Q: The target is a bacterial radical SAM protein.

Target sequence: MRKSVLHNSGPKVIAWELTRRCALRCKHCRGSARDEAYEGELSTDECKKVIDGIADYVKPVLILTGGEPMTRPDIYELARYAADKGMRVVMAPCGHLITPETARKLKEAGVQCISISIDGSTPGKHDAFRGVEGAYARTMEGLQHAIDVGIQFQVNTTVTKLNVDDLPAILQRAIELGAITFDIFFLVPTGRAGALRDLEISPEQAERALQWAAEMAQTAPIRVKTTCAPHFARIVRQGPKSEAPAARPACHPGAAGNGGHGHAQGHGGKRPVSTGGCMAGQGFVFISHQGILQPCGFLDTASGDLRKADFNFQRAYEESQVFQDLRDHARYEGKCGACEFVHVCGGCRARAYELTGDYLAEEPQCTYIPRRTRPQESTA

Starting minibinder: MDFEEELDNVYDAVLYARDNGVDVTTNEEVDEVAEQVLKQIEANAGRIIEFTVKGKTFEYELPFFR

Modelled complex:
């Protein structure tokens, strides 16, 4: 069988849950993280085998995540090992474990960027959203230590009914803090976030939020992007087109096709907007704390096992039927299968799976009626 | 040009063909478009490129061009 030209060079972004351990019990946590050791977590030596297997195949952006990745004592050693192998290493910490000393260790280990969650424009809104009193203040303190040593950062916001109207104020806060990217995450109700299903924004709210995000992506002084909201790609394409080609280089932090940035400065007009769609199977891979491959962190379908593959990352990835299925957009069902935007968007595969048990099902949070599914001859 | 921009260049070309009456749906058909788009980007052929899929040729403006 012929490999796709789009995917024959392997994944560009790998998110790695190095541990599920976390001292916080955030309401929206995908892994239901707890402050305890988890069975089957990869040893330091096994983690180096994972890194070696990746490096033998690709030089990706490697996102070190977990519950709280900084609870793992060997995190700096592993980051350095990956960076020395040519990977662009970034981290997704909560910020609470970033002190002046640990910030220096992150920088020295080669961590080039961190992503920090800010889910409200004020301390009160953020702490209420996360269910953790004092969380905002501690995150800001840690963030400042990272800033002091020259680590760049992006702001991630998980969007629910509680904060969708706060998004403009959160973006303004991210700009004031000096973030390079503002990334809007639509809630996928897994883990503890599964208990928050009633807080998912409506499809109509999602449409409006993404229309706002599309305008901000063209005009804001920092990069604005979305995650788990792949119909952003459709909305951008249905909106006003950029008047000028991008004269500036592609974004650098977050590297190989994600977390990067475009500078909005320089011409005062609207810039082209990169969208990406749903990246599950499309150059993105998640690795669990036990070495299980998944198409993303929210799509808990075992799609390879690095221990069973003797840490042969390339074989585990390329032989995975789940990854192969997800790259075949013609197999997508319902509205997504009939949609003219299916390739640029794909719908959130995790949200489809969570609702139906089928990662090929239609995306449940989209208002768009594909042209082929409308009554015959829609008006002219 | 980063990976998301390359994907957008390819998938927007697919969408363009579909909007103009050529239903590009299978992996083989998408790859036929992708090979032509990516080859012309590598060759620095200019912002406006041509590609042929299912017997029809399109003149197409890349959304991302350096």
């Amino acid at each position: 069988m012929r490999k796709s030209v789009l995917h024959n060079s392997g994944p560009k972004v790998i998110a790695w849950e190095l541990t599920r351990r976390c001292a916080l019990r955030c309401k929206h946590c995908r892994g239901s993280a707890r402050d305890e050791a988890y069975e089957g977590e990869l040893s330091t030596d096994e983690c180096k085998k994972v890194i070696d297997g990746i490096a033998d195949y690709v030089k990706p952006v490697l996102i070190l995540t977990g519950g709280e990745p900084m609870t793992r004592p060997d995190i700096y050693e592993l980051a350095r090992y990956a960076a020395d192998k040519g990977m662009r290493v970034v981290m997704a910490p909560c910020g609470h474990l970033i002190t002046p000393e640990t910030a220096r260790k992150l920088k020295e280990a080669g961590v080039q960027c961190i992503s920090i969650s800010i889910d409200g424009s004020t301390p009160g809104k953020h702490d209420a959203f996360r269910g953790v009193e004092g969380a905002y203040a501690r995150t800001m303190e840690g963030l400042q230590h990272a800033i002091d040593v020259g680590i760049q950062f992006q702001v991630n916001t998980t969007v629910t009914k509680l904060n969708v109207d706060d998004l403009p104020a959160i973006l303004q806060r991210a700009i004031e803090l000096g973030a390079i990217t503002f990334d809007i995450f639509f809630l996928v109700p897994t883990g503890r976030a599964g208990a928050l299903r009633d807080l998912e924004i409506s499809p109509e709210q999602a449409e409006r939020a993404l229309q706002w995000a599309a305008e901000m992506a063209q005009t804001a002084p920092i990069r604005v992007k979305t995650t788990c909201a792949p119909h952003f790609a459709r909305i951008v394409r249905q909106g006003p087109k950029s008047e000028a080609p991008a004269a500036r280089p592609a974004c650098h932090p977050g590297a190989a096709g994600n977390g990067g940035h475009g500078h909005a400065q320089g011409h005062g007009g609207k810039r082209p907007v990169s969208t990406g769609g749903c990246m599950a199977g499309q150059g993105f891979v998640f690795i669990s704390h036990q070495g299980i491959l998944q198409p993303c962190g929210f799509l808990d379908t075992a799609s390879g096992d690095l221990r069973k593959a003797d840490f042969n990352f390339q074989r585990a990835y390329e032989e995975s039927q789940v990854f192969q299925d997800l790259r075949d957009h013609a197999r997508y069902e319902g509205k997504c299968g009939a949609c003219e935007f299916v390739h640029v968007c794909g719908g959130c595969r995790a949200r489809a799976y969570e609702l139906t048990g089928d990662y090929l099902a239609e995306e449940p949070q989209c208002t768009y009626i594909p042209r082929r599914t409308r009554p015959q001859e829609s008006t002219a | 040009m980063d990976f998301e921009e390359e994907l957008d260049n390819v998938y927007d070309a697919v969408l363009y063909a579909r909007d103009n009456g050529v239903d590009v749906t299978t992996n083989e058909e998408v790859d036929e478009v992708a090979e032509q788009v990516l080859k012309q980007i590598e060759a620095n052929a200019g912002r406006i490129i041509e590609f042929t899929v299912k017997g029809k040729t399109f003149e197409y403006e890349l959304p991302f061009f350096r």

A: All structures and changes in binding here are predictions, not measurements.

Q: What do T25L, D31I and F64M do to the starting baseline?

A: Binder loop residue Thr25 grazes target Ala330, His343 and Arg372. Asp31, in helix 2, salt-bridges target Arg2 and hydrogen-bonds to Ser4, while loop residue Phe64 rests on target Pro272, Val273 and Ser274. Predicted binding is much weaker, so the baseline stays. No reliable pose emerges, leaving the cause unclear.

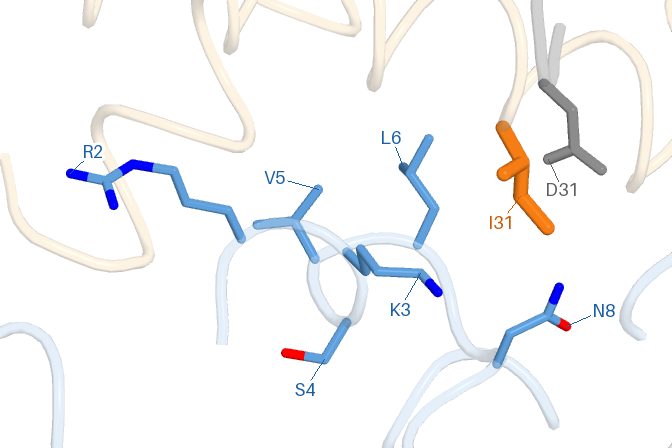
D31I is shown with the old side chain gray, the new one orange, and target residues including Arg2, Ser4 and Val5 blue. The close-ups each come from a single predicted structure, whose polar contacts are dashed; the description keeps to bonds found in a majority of the models.

Q: What about F3W with T25R?

A: Binder Phe3, in helix 1, lies against target Lys12, Met279, Gln282 and Gly283; Thr25 has only its glancing contacts. This variant is predicted to bind more tightly and becomes the baseline. Trp3 meets target Leu6 and Lys12 and hydrogen-bonds to the Gln282 backbone. Arg25 bonds to the target Gly337 backbone, despite the like charge of Arg372 nearby. Both new side chains donate hydrogen bonds, so either could contribute.

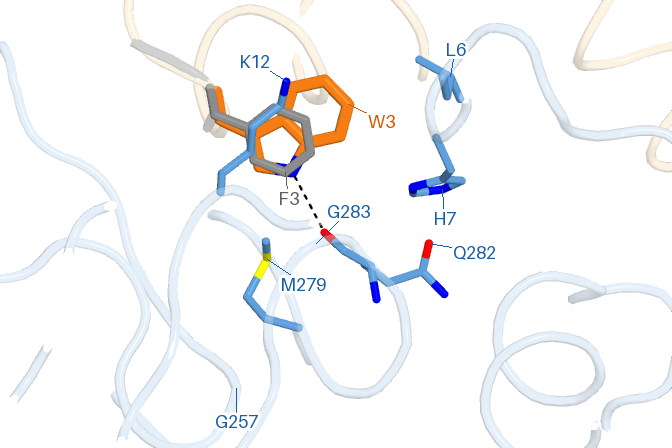
F3W is shown with target Leu6, Lys12, Met279 and Gln282.

Q: How do E4F, L7R and V14L fare?

A: In binder helix 1, Glu4 touches target Gly276, Leu7 touches target Leu6 and Met279, and Val14 brushes target His343. Predicted binding is about the same, and the baseline stays. Phe4 reaches target Lys12, Val13 and Met279, Arg7 bonds to the Gly276 backbone, and Leu14 sits against His343. Losses elsewhere, including binder Trp3's bond to Gln282, may offset these gains.

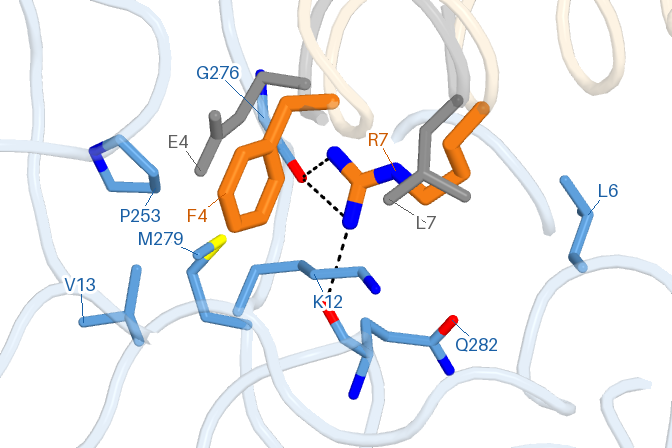
E4F and L7R are shown with target Lys12, Val13, Gly276 and Met279.

Q: And L7R and V14L with D8E?

A: Binder Leu7 and Val14 start as before, while Asp8, also in helix 1, salt-bridges target Arg237 and bonds to the Thr275 backbone. The variant is far inferior by the score and is dropped. Glu8 keeps those links and adds bonds to target Ser274 and Gly276; Arg7 and Leu14 again engage Gly276 and His343. However, binder Trp3 and Arg18 lose bonds to the target backbone. The longer acid may disturb how the helix sits.

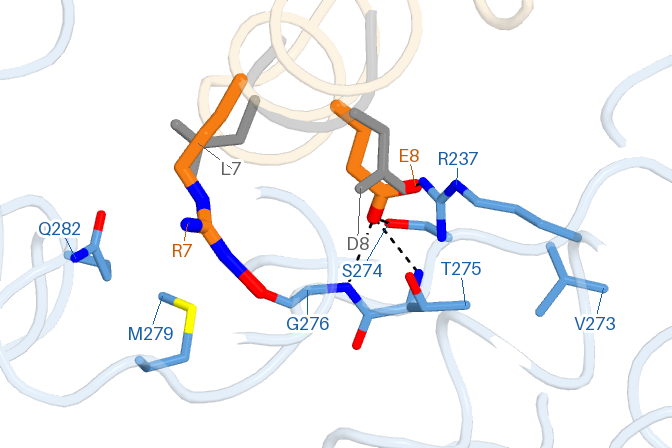
D8E and L7R are shown with target Arg237, Ser274, Thr275 and Gly276.

Q: What happens with L7R, R18Q and N27L?

A: Binder Leu7 contacts target Leu6 and Met279. Arg18, in helix 1, bonds to target His343 and the Glu340 backbone, and Asn27, in helix 2, touches target Asp328. The combination is predicted to be helpful and is carried forward. Arg7 makes only faint contacts, Gln18 keeps the Glu340 bond, and Leu27 meets target Ser4. Neutral Gln18 might ease repulsion near target Arg372, but no mutation is isolated.

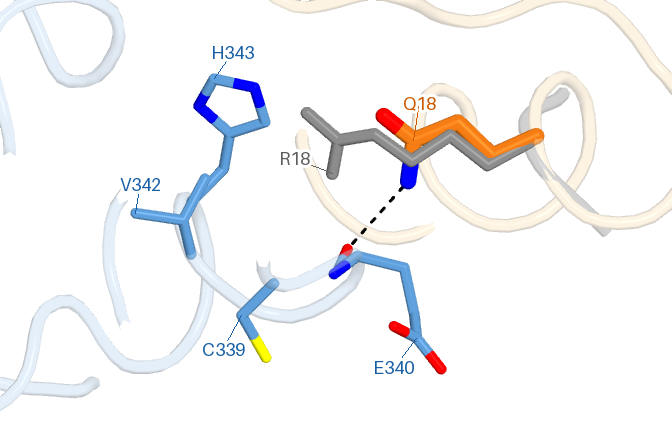
R18Q is shown with target Glu340 and His343.

Q: What comes of D8E with D31E?

A: Binder Asp8 engages target Arg237, Ser274 and Thr275, while Asp31 pairs with target Arg2 and contacts Ser4 and Val5. Predicted binding is weaker, so neither is kept. Glu8 again adds a bond to target Gly276, and Glu31 gains one to Ser4 but loses the salt bridge. Both variants containing Glu8 fare poorly, suggesting that side-chain length matters even when charge is conserved.

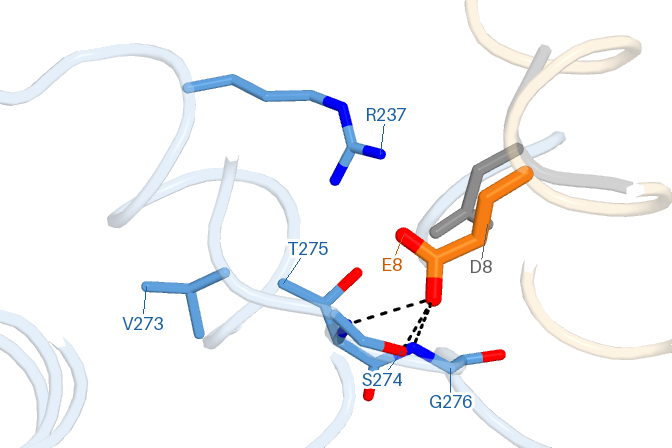
D8E is shown with target Arg237, Ser274 and Thr275.

Q: What do E4F and V14L do on this baseline?

A: Here binder Glu4 salt-bridges target Arg223, and Val14 skims target His343. The variant is superior by the score and becomes the baseline. Phe4 gives up the salt bridge to lie against target Lys12, Val13 and Met279, its backbone bonding to Ser274. Leu14 reaches His343 more fully. Added nonpolar contact is a plausible reason. The pair brought no gain when introduced with L7R, so the accompanying mutations seem to matter.

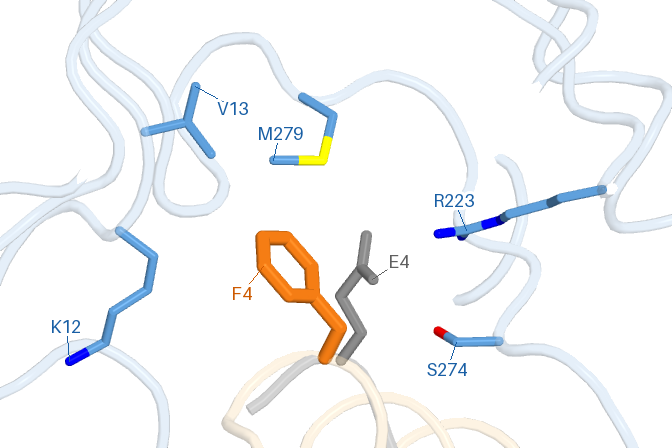
E4F is shown with target Lys12, Val13, Arg223 and Met279.

Q: How about R25L and D31N?

A: Binder Arg25 touches target Ala330 and bonds to the Gly337 and Cys339 backbones. Asp31 contacts target Ser4 and Val5. The pair is predicted to be harmless but no improvement, and is not adopted. Leu25 loses the hydrogen bonds, while Asn31 bonds to the backbones of target Lys3 and Val5. The added Lys3 bond, or less repulsion from target Arg372, may compensate.

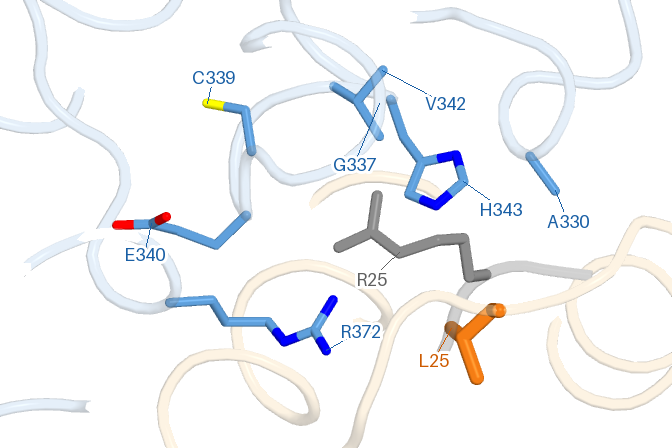
R25L is shown with target Ala330, Gly337, Cys339 and Arg372.

Q: And R25S with L27M?

A: Binder Arg25 has those same backbone bonds, and Leu27 now rests on target Asp328. This variant is predicted to bind more weakly and is set aside. Ser25 scarcely reaches the target, though Met27 adds contacts with target Arg2 and Ser4. Losing arginine's bonds may hurt, but the leucine variant lost them too, so serine's small size or the methionine could be responsible.

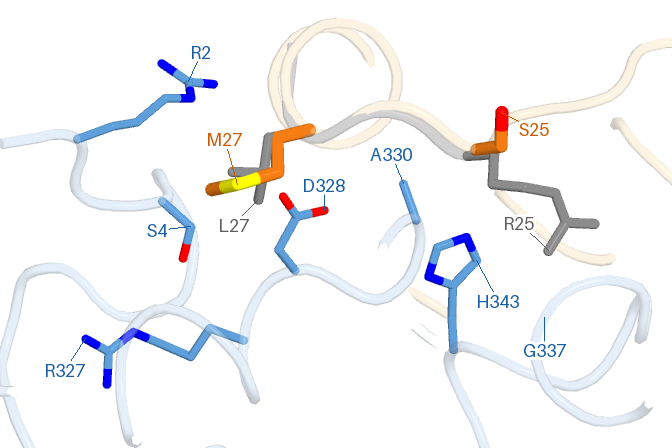
R25S and L27M are shown with target Arg2, Ser4, Asp328 and Ala330.

Q: What is the effect of D23E, E35A and R66W?

A: Binder loop residue Asp23 salt-bridges target Arg372, Glu35 in helix 2 grazes target Val5, and terminal Arg66 has no lasting target contact. The set is predicted to be harmful, and the baseline stays. Glu23 keeps the bridge, Ala35 still grazes Val5, and Trp66 finds target Cys251. The binder shifts, and its Phe4 and Asp8 lose bonds to target Ser274, which may outweigh the new contact.

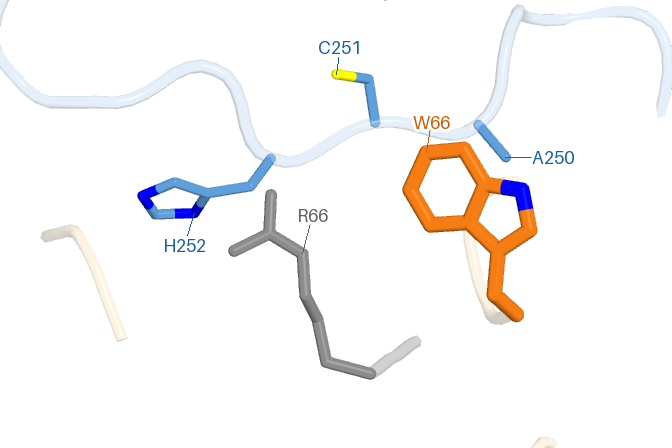
R66W is shown with target Ala250, Cys251 and His252, the old binder overlaid on the new pose.

Q: What about V30I and R66F?

A: Binder Val30, in helix 2, only brushes target His343, and Arg66 has no steady partner on the target. Predicted binding is much weaker, and both are dropped. Ile30 presses against His343 and Phe66 meets target Gln218, but the pose moves and binder Phe64 loses target Val273 and Ser274. Either mutation might displace the binder.

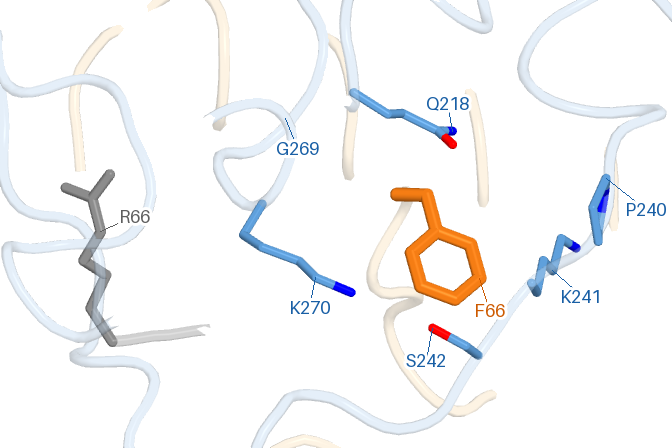
R66F is shown with target Gln218, Pro240 and Lys241, the old binder overlaid on the new pose.

Q: How do L14N, R25W and F64L turn out?

A: Binder Leu14 touches target His343, Arg25 bonds to target Gly337 and Cys339, and Phe64 covers target Pro272 through Ser274. The variant is predicted to bind far more weakly and is not kept. Trp25 spreads over the target surface around Gly337 without arginine's hydrogen bonds, while Asn14 and Leu64 retain only marginal contact. Lost packing is a likely cause, though the three effects cannot be separated.

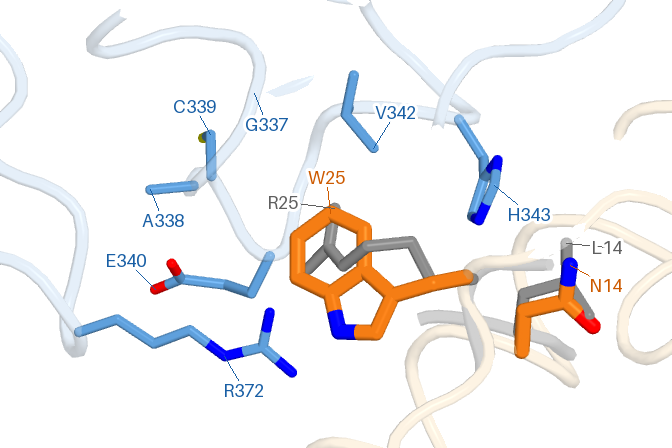
R25W and L14N are shown with target Gly337, Cys339, His343 and Arg372.

Q: What do D12G and L38P do?

A: Binder Asp12, in helix 1, salt-bridges target Arg237, and Leu38, in helix 2, lightly touches target Val5 and Leu6. By the score this variant is far inferior, so the baseline stays. Gly12 loses the bridge, and Pro38 makes no steady target contact. Glycine and proline also tend to destabilize helices, which may add to the cost.

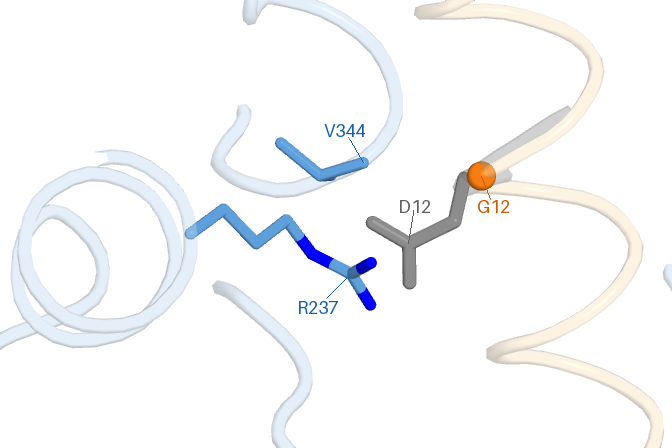
D12G is shown with target Arg237 and Val344.

Q: Which design is best overall?

A: It carries F3W, E4F, L7R, V14L, R18Q, T25R and N27L. Its predicted binding is much stronger than the start's, with a confidently modelled interface.

Final sequence: MDWFEERDNVYDALLYAQDNGVDVRTLEEVDEVAEQVLKQIEANAGRIIEFTVKGKTFEYELPFFR

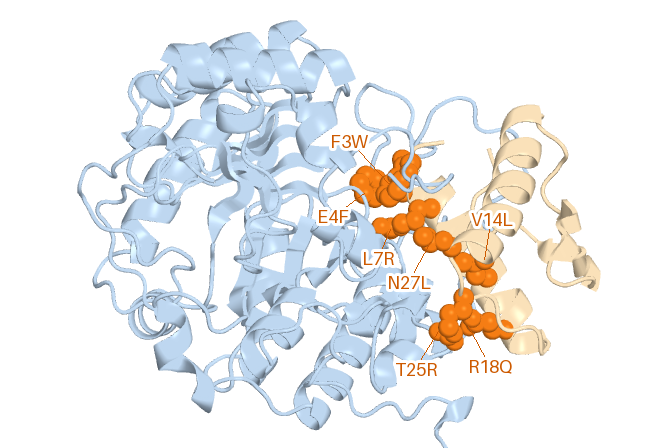
The final complex is shown with the target pale blue, the binder pale orange and the mutated side chains as orange spheres.

Q: What does this target want from a binder?

A: The predictions favor an interface carried mainly by helix 1, although mutations always came in groups, so individual preferences are inferences. Aromatic side chains at binder positions 3 and 4 suit the patch around target Leu6, Lys12 and Met279. Binder Tyr11, Leu14 and Leu15 supply bulky packing along the target stretch from Glu340 to Val344. Aspartates at 8 and 12 pair with target Arg237, and those at 19 and 23 with target Arg371 and Arg372. Binder Arg7, Gln18 and Leu27 are favored as a set.

In the binder's loops, the predictions favor phenylalanine at 64 and arginine at 25, where leucine is tolerated alongside Asn31. They disfavor variants that lengthen Asp8, put small polar residues at 14 or 25, add an aromatic at 66, or bring glycine and proline into the helices. Extra contacts alone do not ensure stronger predicted binding, especially when existing ones are lost.